The target is a peptidoglycan-binding domain-containing protein from an unclassified Streptomyces.

Target sequence: MTVIPSTSGVSAAGIEAQCSLVRASRDLGHAGMNPGTVDGIFGRNSQNAMREFQRWVNRTFGAGSVAEDGLPGPESWPYLRRFF

Starting nanobody binder, numbered sequentially along the chain: EVQLVESGGGLVQPGGSLRLSCAASGFTISNYYMAWFRQAPGKEREGVSGIIVSDGTTYYADSVKGRFTISSDNAKNTVYLQMNSLRPEDTAVYYCARLDISREGGIPYDLRFYWGKGTLVTVSS

Structure prediction before any mutation:
Amino acid sequence: MTVIPSTSGVSAAGIEAQCSLVRASRDLGHAGMNPGTVDGIFGRNSQNAMREFQRWVNRTFGAGSVAEDGLPGPESWPYLRRFF
Amino acid sequence: EVQLVESGGGLVQPGGSLRLSCAASGFTISNYYMAWFRQAPGKEREGVSGIIVSDGTTYYADSVKGRFTISSDNAKNTVYLQMNSLRPEDTAVYYCARLDISREGGIPYDLRFYWGKGTLVTVSS
């Protein structure tokens, strides 16, 4: 998946990103990555969780590895995809 | 050569405290994400807490927030988990872990934890 999820409507990319963030939260012991309900709507809670994931990536693997914008783009999807 | 050795587990009453230690050898913890996981009987292993050792940033599962504190001592190459207000549901084998990343052409293709042997914590009610 390389598509940025809709922030206002249900999307397949939104569901996939939310599921990955739930798994990352669990696997990394990292509650701030939990977007809450997996409903496919990549709203404020999902964007906050995604931003926390992106911050974790940059702090763990080097500053500038991904944008910290709360949206899973081409830079972020490779990291996020490992938590399917 | 890489080893993670957990210690400090034991039997404790509900409401009690334990401090787990994870002594690392064969590498320096300072550039790694280090974590504690736990596995209760019949359940999947779950993340409890993590620390980005280089900058001290810490993370917690919701079930342990406010009760557990992860920390590190770089001079001793050791990660700690201070567990307070223990509950019977905290009973588990606790594992220390180091996060490894594999890359190809700068692109991550694998994220895996290297696991310690574990230390048993029993909270008896």

Every structure and every effect on binding described here comes from computation, not experiment.

## Trial 1: Y59A

The binder's Tyr59, in CDR2, packs against target His30 and Trp56. What does Y59A do?

Prediction: The variant is less likely to bind than the starting design, the incumbent. The model cannot place it confidently, probably because alanine lacks the ring that covers both target residues.

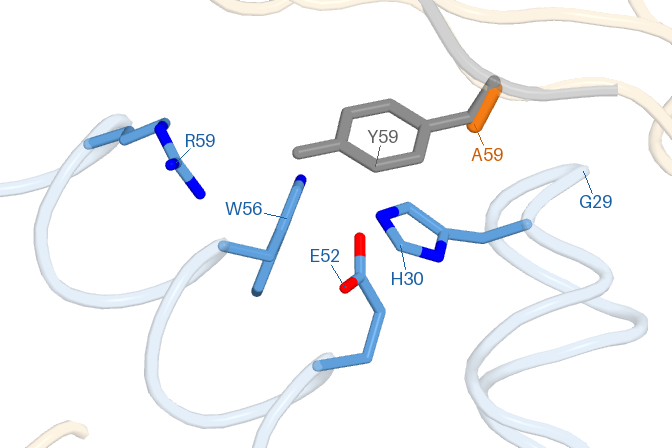
Y59A overlaid on the incumbent's pose near target His30 and Trp56, with the old side chain gray, the new one orange and target residues blue. Dashes in these pictures mark polar contacts in a single prediction; the text counts only contacts that most of the models share.

## Trial 2: G50R

Gly50, in the binder's CDR2, has no consistent target contact. What follows from G50R?

Prediction: Binding becomes far less likely, by the model, and no reliable pose emerges. A long, charged side chain probably cannot fit where glycine sits.

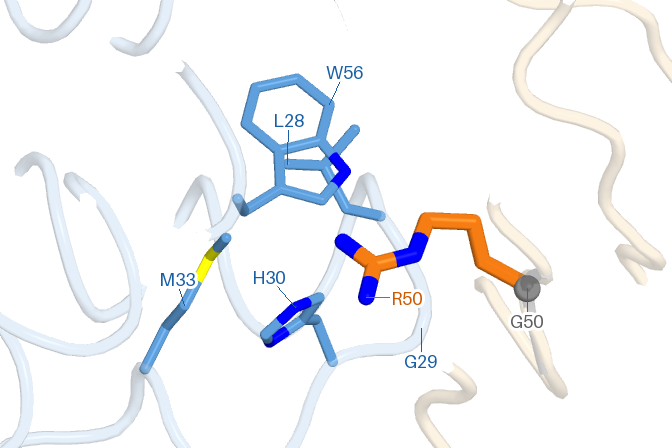
G50R overlaid on the incumbent's pose near target Leu28, Gly29 and His30.

## Trial 3: L111F

In CDR3, the binder's Leu111 rests against target Phe61 and Arg82. How does L111F compare?

Prediction: The model finds it about as likely to bind, so the incumbent stays. Phenylalanine keeps both contacts, reaches target Phe83 and forms a backbone hydrogen bond to Arg82. The site seems to accept a larger nonpolar group without rewarding it.

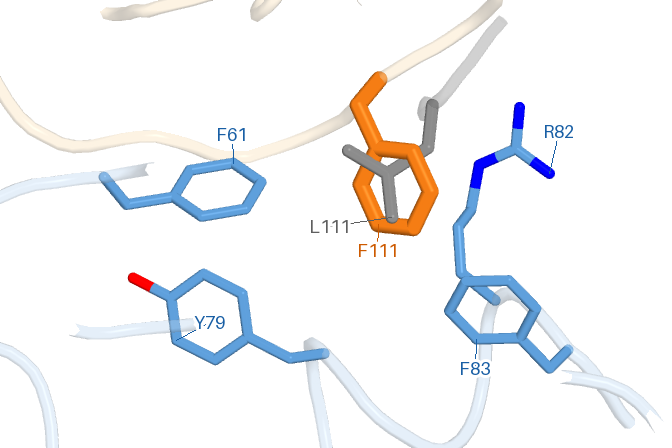
L111F with target Phe61, Arg82 and Phe83.

## Trial 4: Y59V

Y59V puts valine in place of the binder's ring against target His30 and Trp56. What is the effect?

Prediction: The variant is far less likely to bind, by the model, and its pose is uncertain. A short, branched hydrophobic group apparently cannot stand in for tyrosine's flat face.

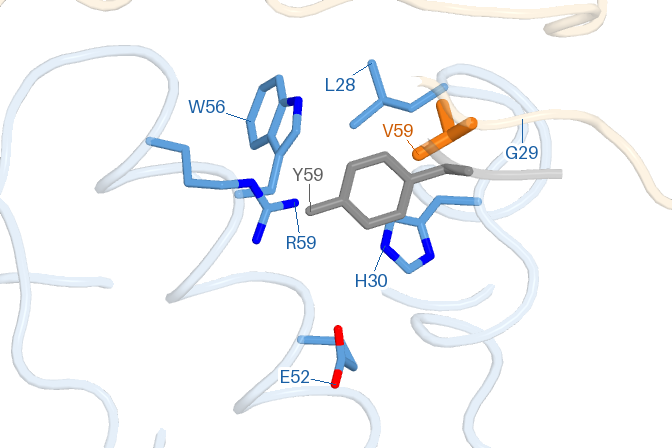
Y59V near target His30, Trp56 and Arg59.

## Trial 5: L111Y

How does L111Y fare where the binder's leucine meets target Phe61 and Arg82?

Prediction: The model rates binding less likely and settles on no dependable pose. Since phenylalanine is tolerated, the added hydroxyl is the likely problem, perhaps too polar for this spot.

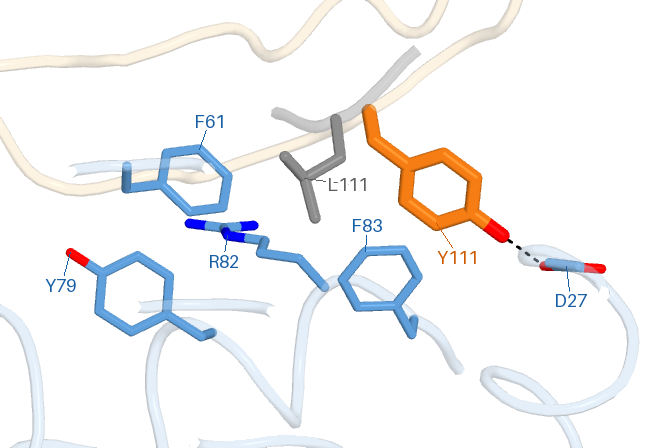
L111Y near target Phe61, Arg82 and Phe83.

## Trial 6: I101S

The binder's Ile101, in CDR3, packs against target Phe61. What happens with I101S?

Prediction: The modelled likelihood of binding is essentially unchanged, and the incumbent remains. Serine only grazes Phe61, but the binder's Arg103 now packs against that residue and hydrogen-bonds to its backbone, which may compensate.

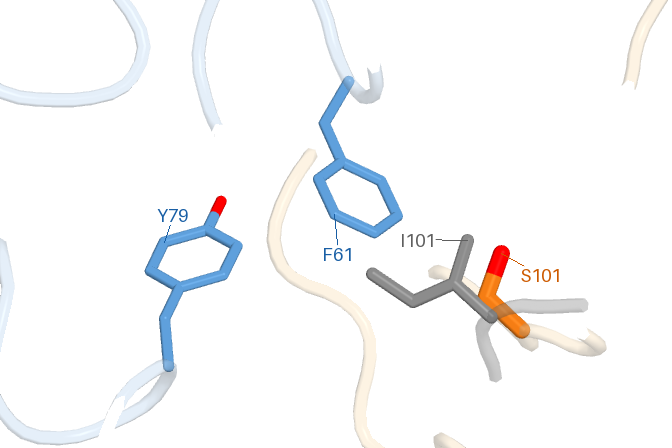
I101S with target Phe61 and Tyr79.

## Trial 7: Y33I

In CDR1, the binder's Tyr33 hydrogen-bonds to the backbone of target Leu28 and leans on target Trp56. What does Y33I do?

Prediction: The model makes binding far less likely and offers no trustworthy pose. Isoleucine has neither hydroxyl nor ring, so both interactions are probably compromised.

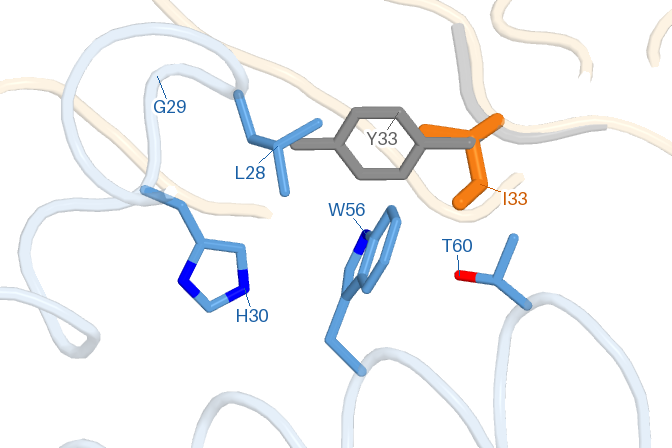
Y33I overlaid on the incumbent's pose near target Leu28 and Trp56.

## Trial 8: Y59W

Y59W sets a larger ring where the binder's tyrosine meets target His30 and Trp56. How does it compare?

Prediction: This variant is less likely to bind, by the model, with no well-defined pose. Alanine, valine and tryptophan all fall short, suggesting that tyrosine's particular size and shape matter.

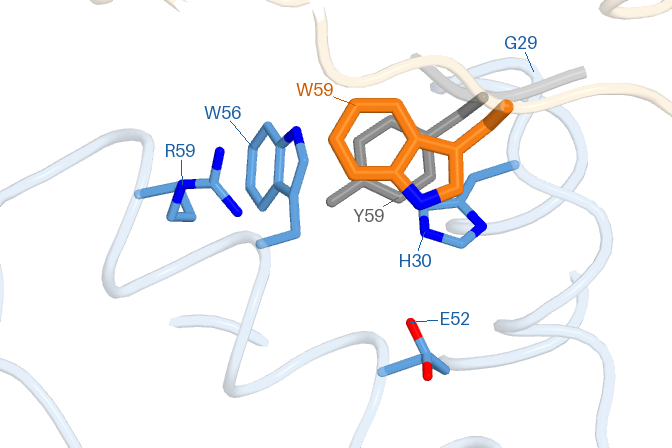
Y59W near target His30, Trp56 and Arg59.

## Trial 9: L111Q

What comes of L111Q, replacing the binder's leucine against target Phe61 and Arg82?

Prediction: Binding is less likely in the model, and the pose is unresolved. Glutamine, like tyrosine, brings a polar tip to a site that seems to prefer plain hydrocarbon.

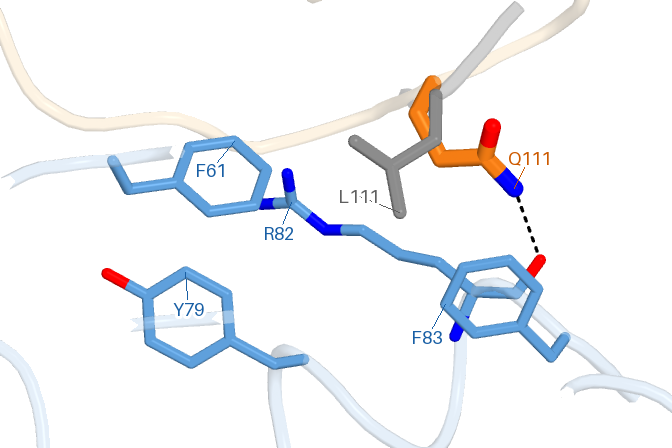
L111Q near target Phe61, Arg82 and Phe83.

## Trial 10: R103K

The binder's Arg103, in CDR3, only brushes target Phe61 and Tyr79. What does R103K change?

Prediction: The variant is more likely to bind, by the model, and becomes the incumbent. Lysine touches the same residues just as lightly, but the binder's Asp62 now meets target Ala31, and its Ile107 meets target Pro78. The benefit may be indirect, through a shift in how the binder sits.

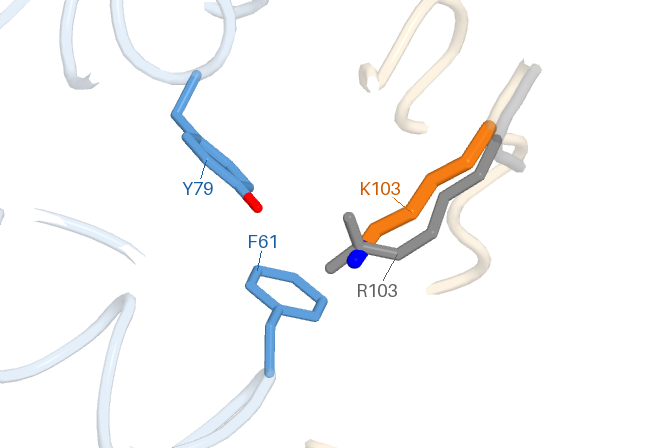
R103K with target Phe61 and Tyr79.

## Trial 11: T57S

In CDR2, the binder's Thr57 packs against target Arg59. What is the effect of T57S?

Prediction: By the model, binding is far more likely, making this the new incumbent. Serine hardly touches Arg59, while the binder's Ile52 gains contact with target Trp56. Removing a methyl group may let the loop settle closer to that ring.

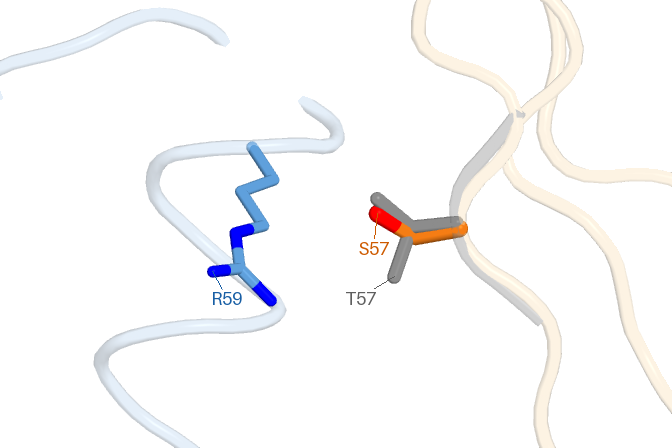
T57S with target Arg59.

## Trial 12: I101L

The binder's Ile101 now lies against target Phe61 and Tyr79. How does I101L fare?

Prediction: The model judges it more likely to bind, and the replacement is carried forward. Leucine has the same partners, so the contacts alone do not explain the gain. Its branching may fit the two rings better.

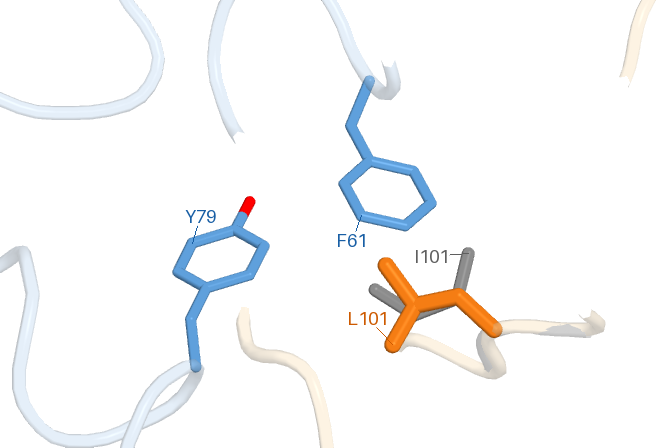
I101L with target Phe61 and Tyr79.

## Trial 13: L99Y

Leu99, in the binder's CDR3, packs against target Trp56. What follows from L99Y?

Prediction: It is less likely to bind than the incumbent, by the model. Tyrosine leaves Trp56 to pack on target Leu28 and hydrogen-bond to the backbone of target Asp27. The binder's Ala61 gains a backbone bond to target Gly29, but its Ile52 also loses Trp56. Uncovering that ring probably outweighs the new bonds.

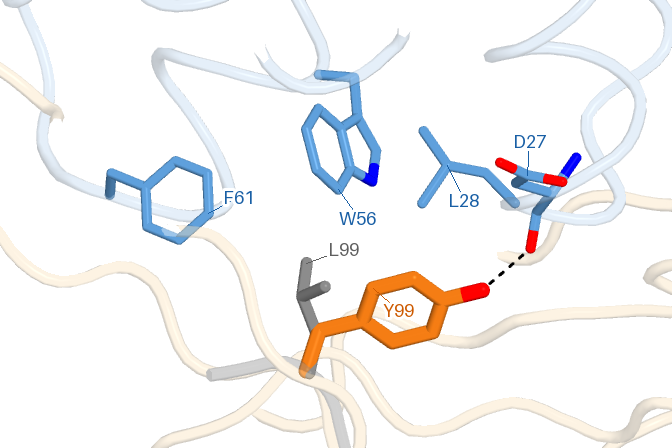
L99Y with target Asp27, Leu28 and Trp56.

## Trial 14: Y109G

The binder's Tyr109, in CDR3, makes a backbone hydrogen bond to target Arg82. What does Y109G do?

Prediction: Modelled binding becomes far less likely. The bond survives, but the loop's other contacts change. The binder's Ile107 loses target Pro78, while its Leu101, Lys103 and Pro108 pick up target Thr60, Ser65 and Arg82, respectively. Tyrosine may hold CDR3 in a shape that flexible glycine cannot maintain.

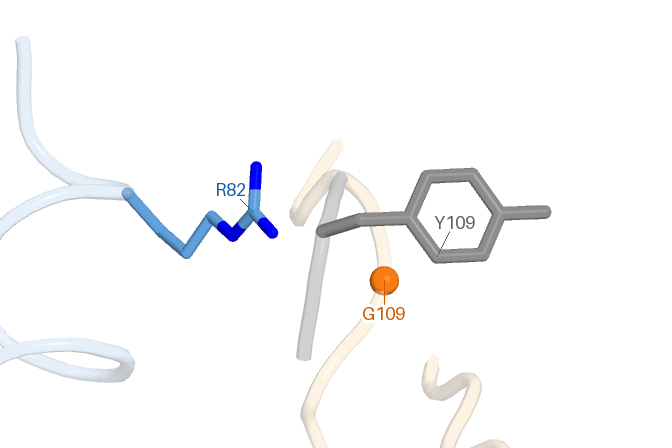
Y109G with target Arg82.

## Trial 15: F113W

In CDR3, the binder's Phe113 sits against target Leu28. How does F113W compare?

Prediction: Binding is more likely, by the model, and this variant takes over as incumbent. Tryptophan keeps the Leu28 contact, and the binder's Ala61 gains a backbone hydrogen bond with target Gly29. The broader ring may seat this part of the target more snugly.

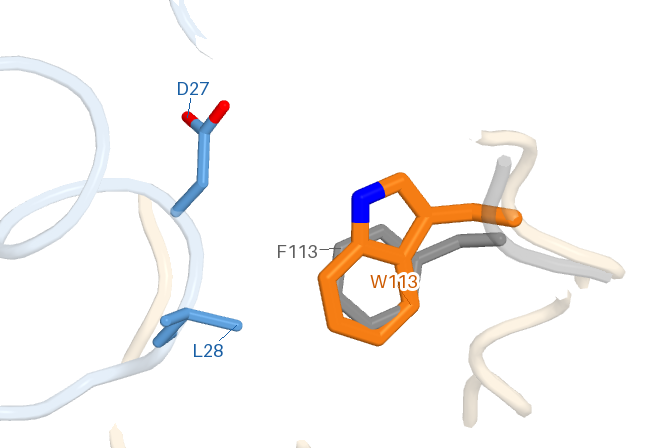
F113W with target Asp27 and Leu28.

## Trial 16: K103I

In the incumbent, Lys103 packs against target Tyr79 and hydrogen-bonds to it. What happens with K103I?

Prediction: The model sees little difference in the likelihood of binding, so lysine stays. Isoleucine only skims Tyr79, suggesting that the hydrogen bond contributes little.

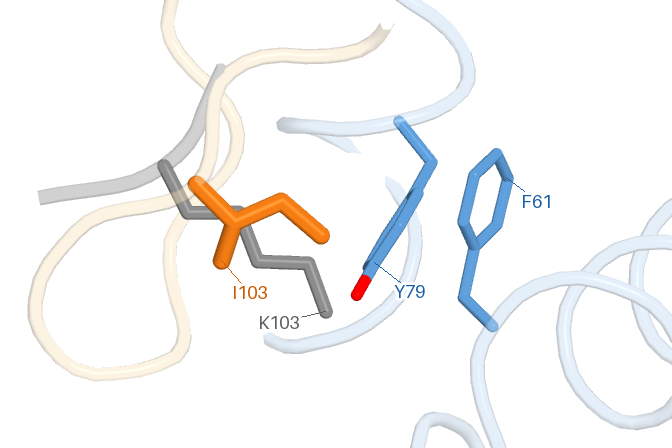
K103I with target Phe61 and Tyr79.

## Trial 17: W113Y

The binder's Trp113 packs against target Leu28. What is the effect of W113Y?

Prediction: The variant is less likely to bind in the model. Tyrosine trades that packing for a hydrogen bond to the backbone of target Asp27, and the bond between binder Ala61 and target Gly29 disappears. As at position 99, reaching Asp27 seems a poor exchange for nonpolar contact.

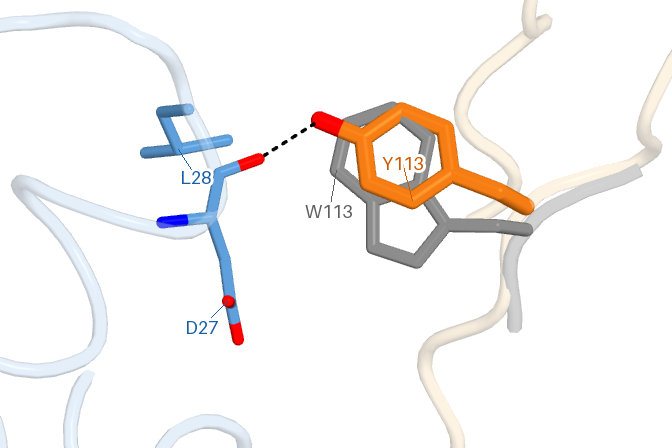
W113Y with target Asp27 and Leu28.

## Trial 18: G50S

The binder's Gly50 now lightly touches target Leu28 and Gly29. How does G50S fare?

Prediction: By the model, it is far less likely to bind. Serine makes the same faint contacts, and the binder's Asp55 gains a salt bridge to target Arg59. However, binder Ile52 and Tyr59 both lose target Trp56, and Leu101 loses target Tyr79. Even a small side chain here seems to push the surfaces out of register.

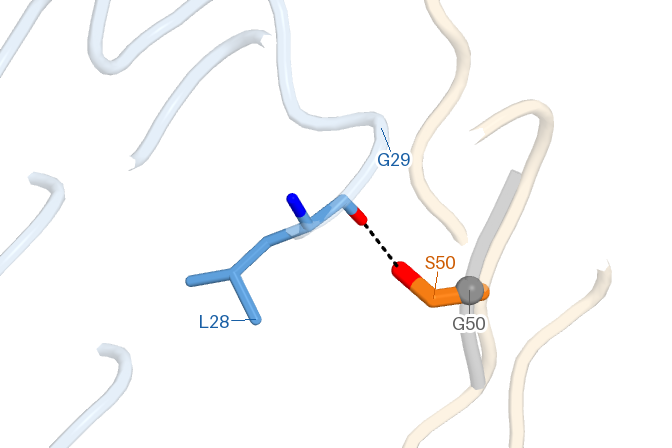
G50S with target Leu28 and Gly29.

## Trial 19: Y33R

The binder's Tyr33 packs against target Leu28 and Trp56 and hydrogen-bonds to the Leu28 backbone. What does Y33R do?

Prediction: Binding is far less likely, by the model, which finds no convincing pose. Arginine can donate hydrogen bonds, but its flexible, charged side chain probably suits these hydrophobic neighbors poorly.

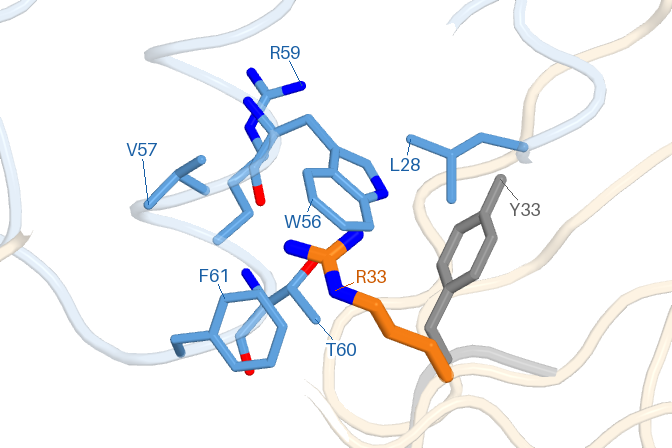
Y33R overlaid on the incumbent's pose near target Leu28, Trp56 and Arg59.

## The overall best design

The best design carries R103K, T57S, I101L and F113W. The model places it confidently and finds it far more likely to bind than the starting design.

Final sequence: EVQLVESGGGLVQPGGSLRLSCAASGFTISNYYMAWFRQAPGKEREGVSGIIVSDGSTYYADSVKGRFTISSDNAKNTVYLQMNSLRPEDTAVYYCARLDLSKEGGIPYDLRWYWGKGTLVTVSS

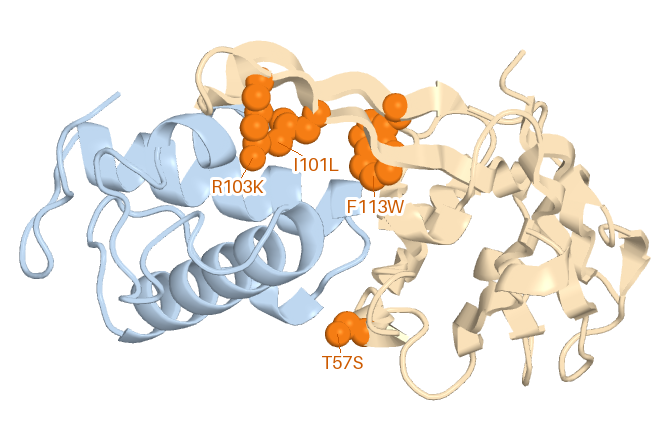
The whole final complex, with the target pale blue, the binder pale orange and the side chains that differ from the start as orange spheres.

## What this target wants

The predictions favor a binder that covers target Trp56 and Leu28. Binder Tyr33, Ile52, Tyr59 and Leu99 pack against Trp56, while Tyr33 and Trp113 meet Leu28. Tyrosine outperforms every alternative tried at 33 and 59, and tryptophan does best at 113. Small residues are preferred nearby, with glycine at 50 and serine at 57.

Against target Phe61, Pro78, Tyr79, Arg82 and Phe83, the model favors a largely nonpolar CDR3 face, with leucine at 101, leucine or phenylalanine at 111, and Tyr109 apparently supporting the loop. Position 103 accepts lysine or isoleucine. The binder's framework adds a salt bridge from Glu44 to target Arg26 and backbone bonds to target Arg26, Gly29 and Ala31, though no replacement tests these directly.

The predictions argue against a side chain at binder position 50, glycine at 109, polar tips at 111, and new hydrogen bonds or salt bridges that come at the cost of packing on target Trp56 or Leu28.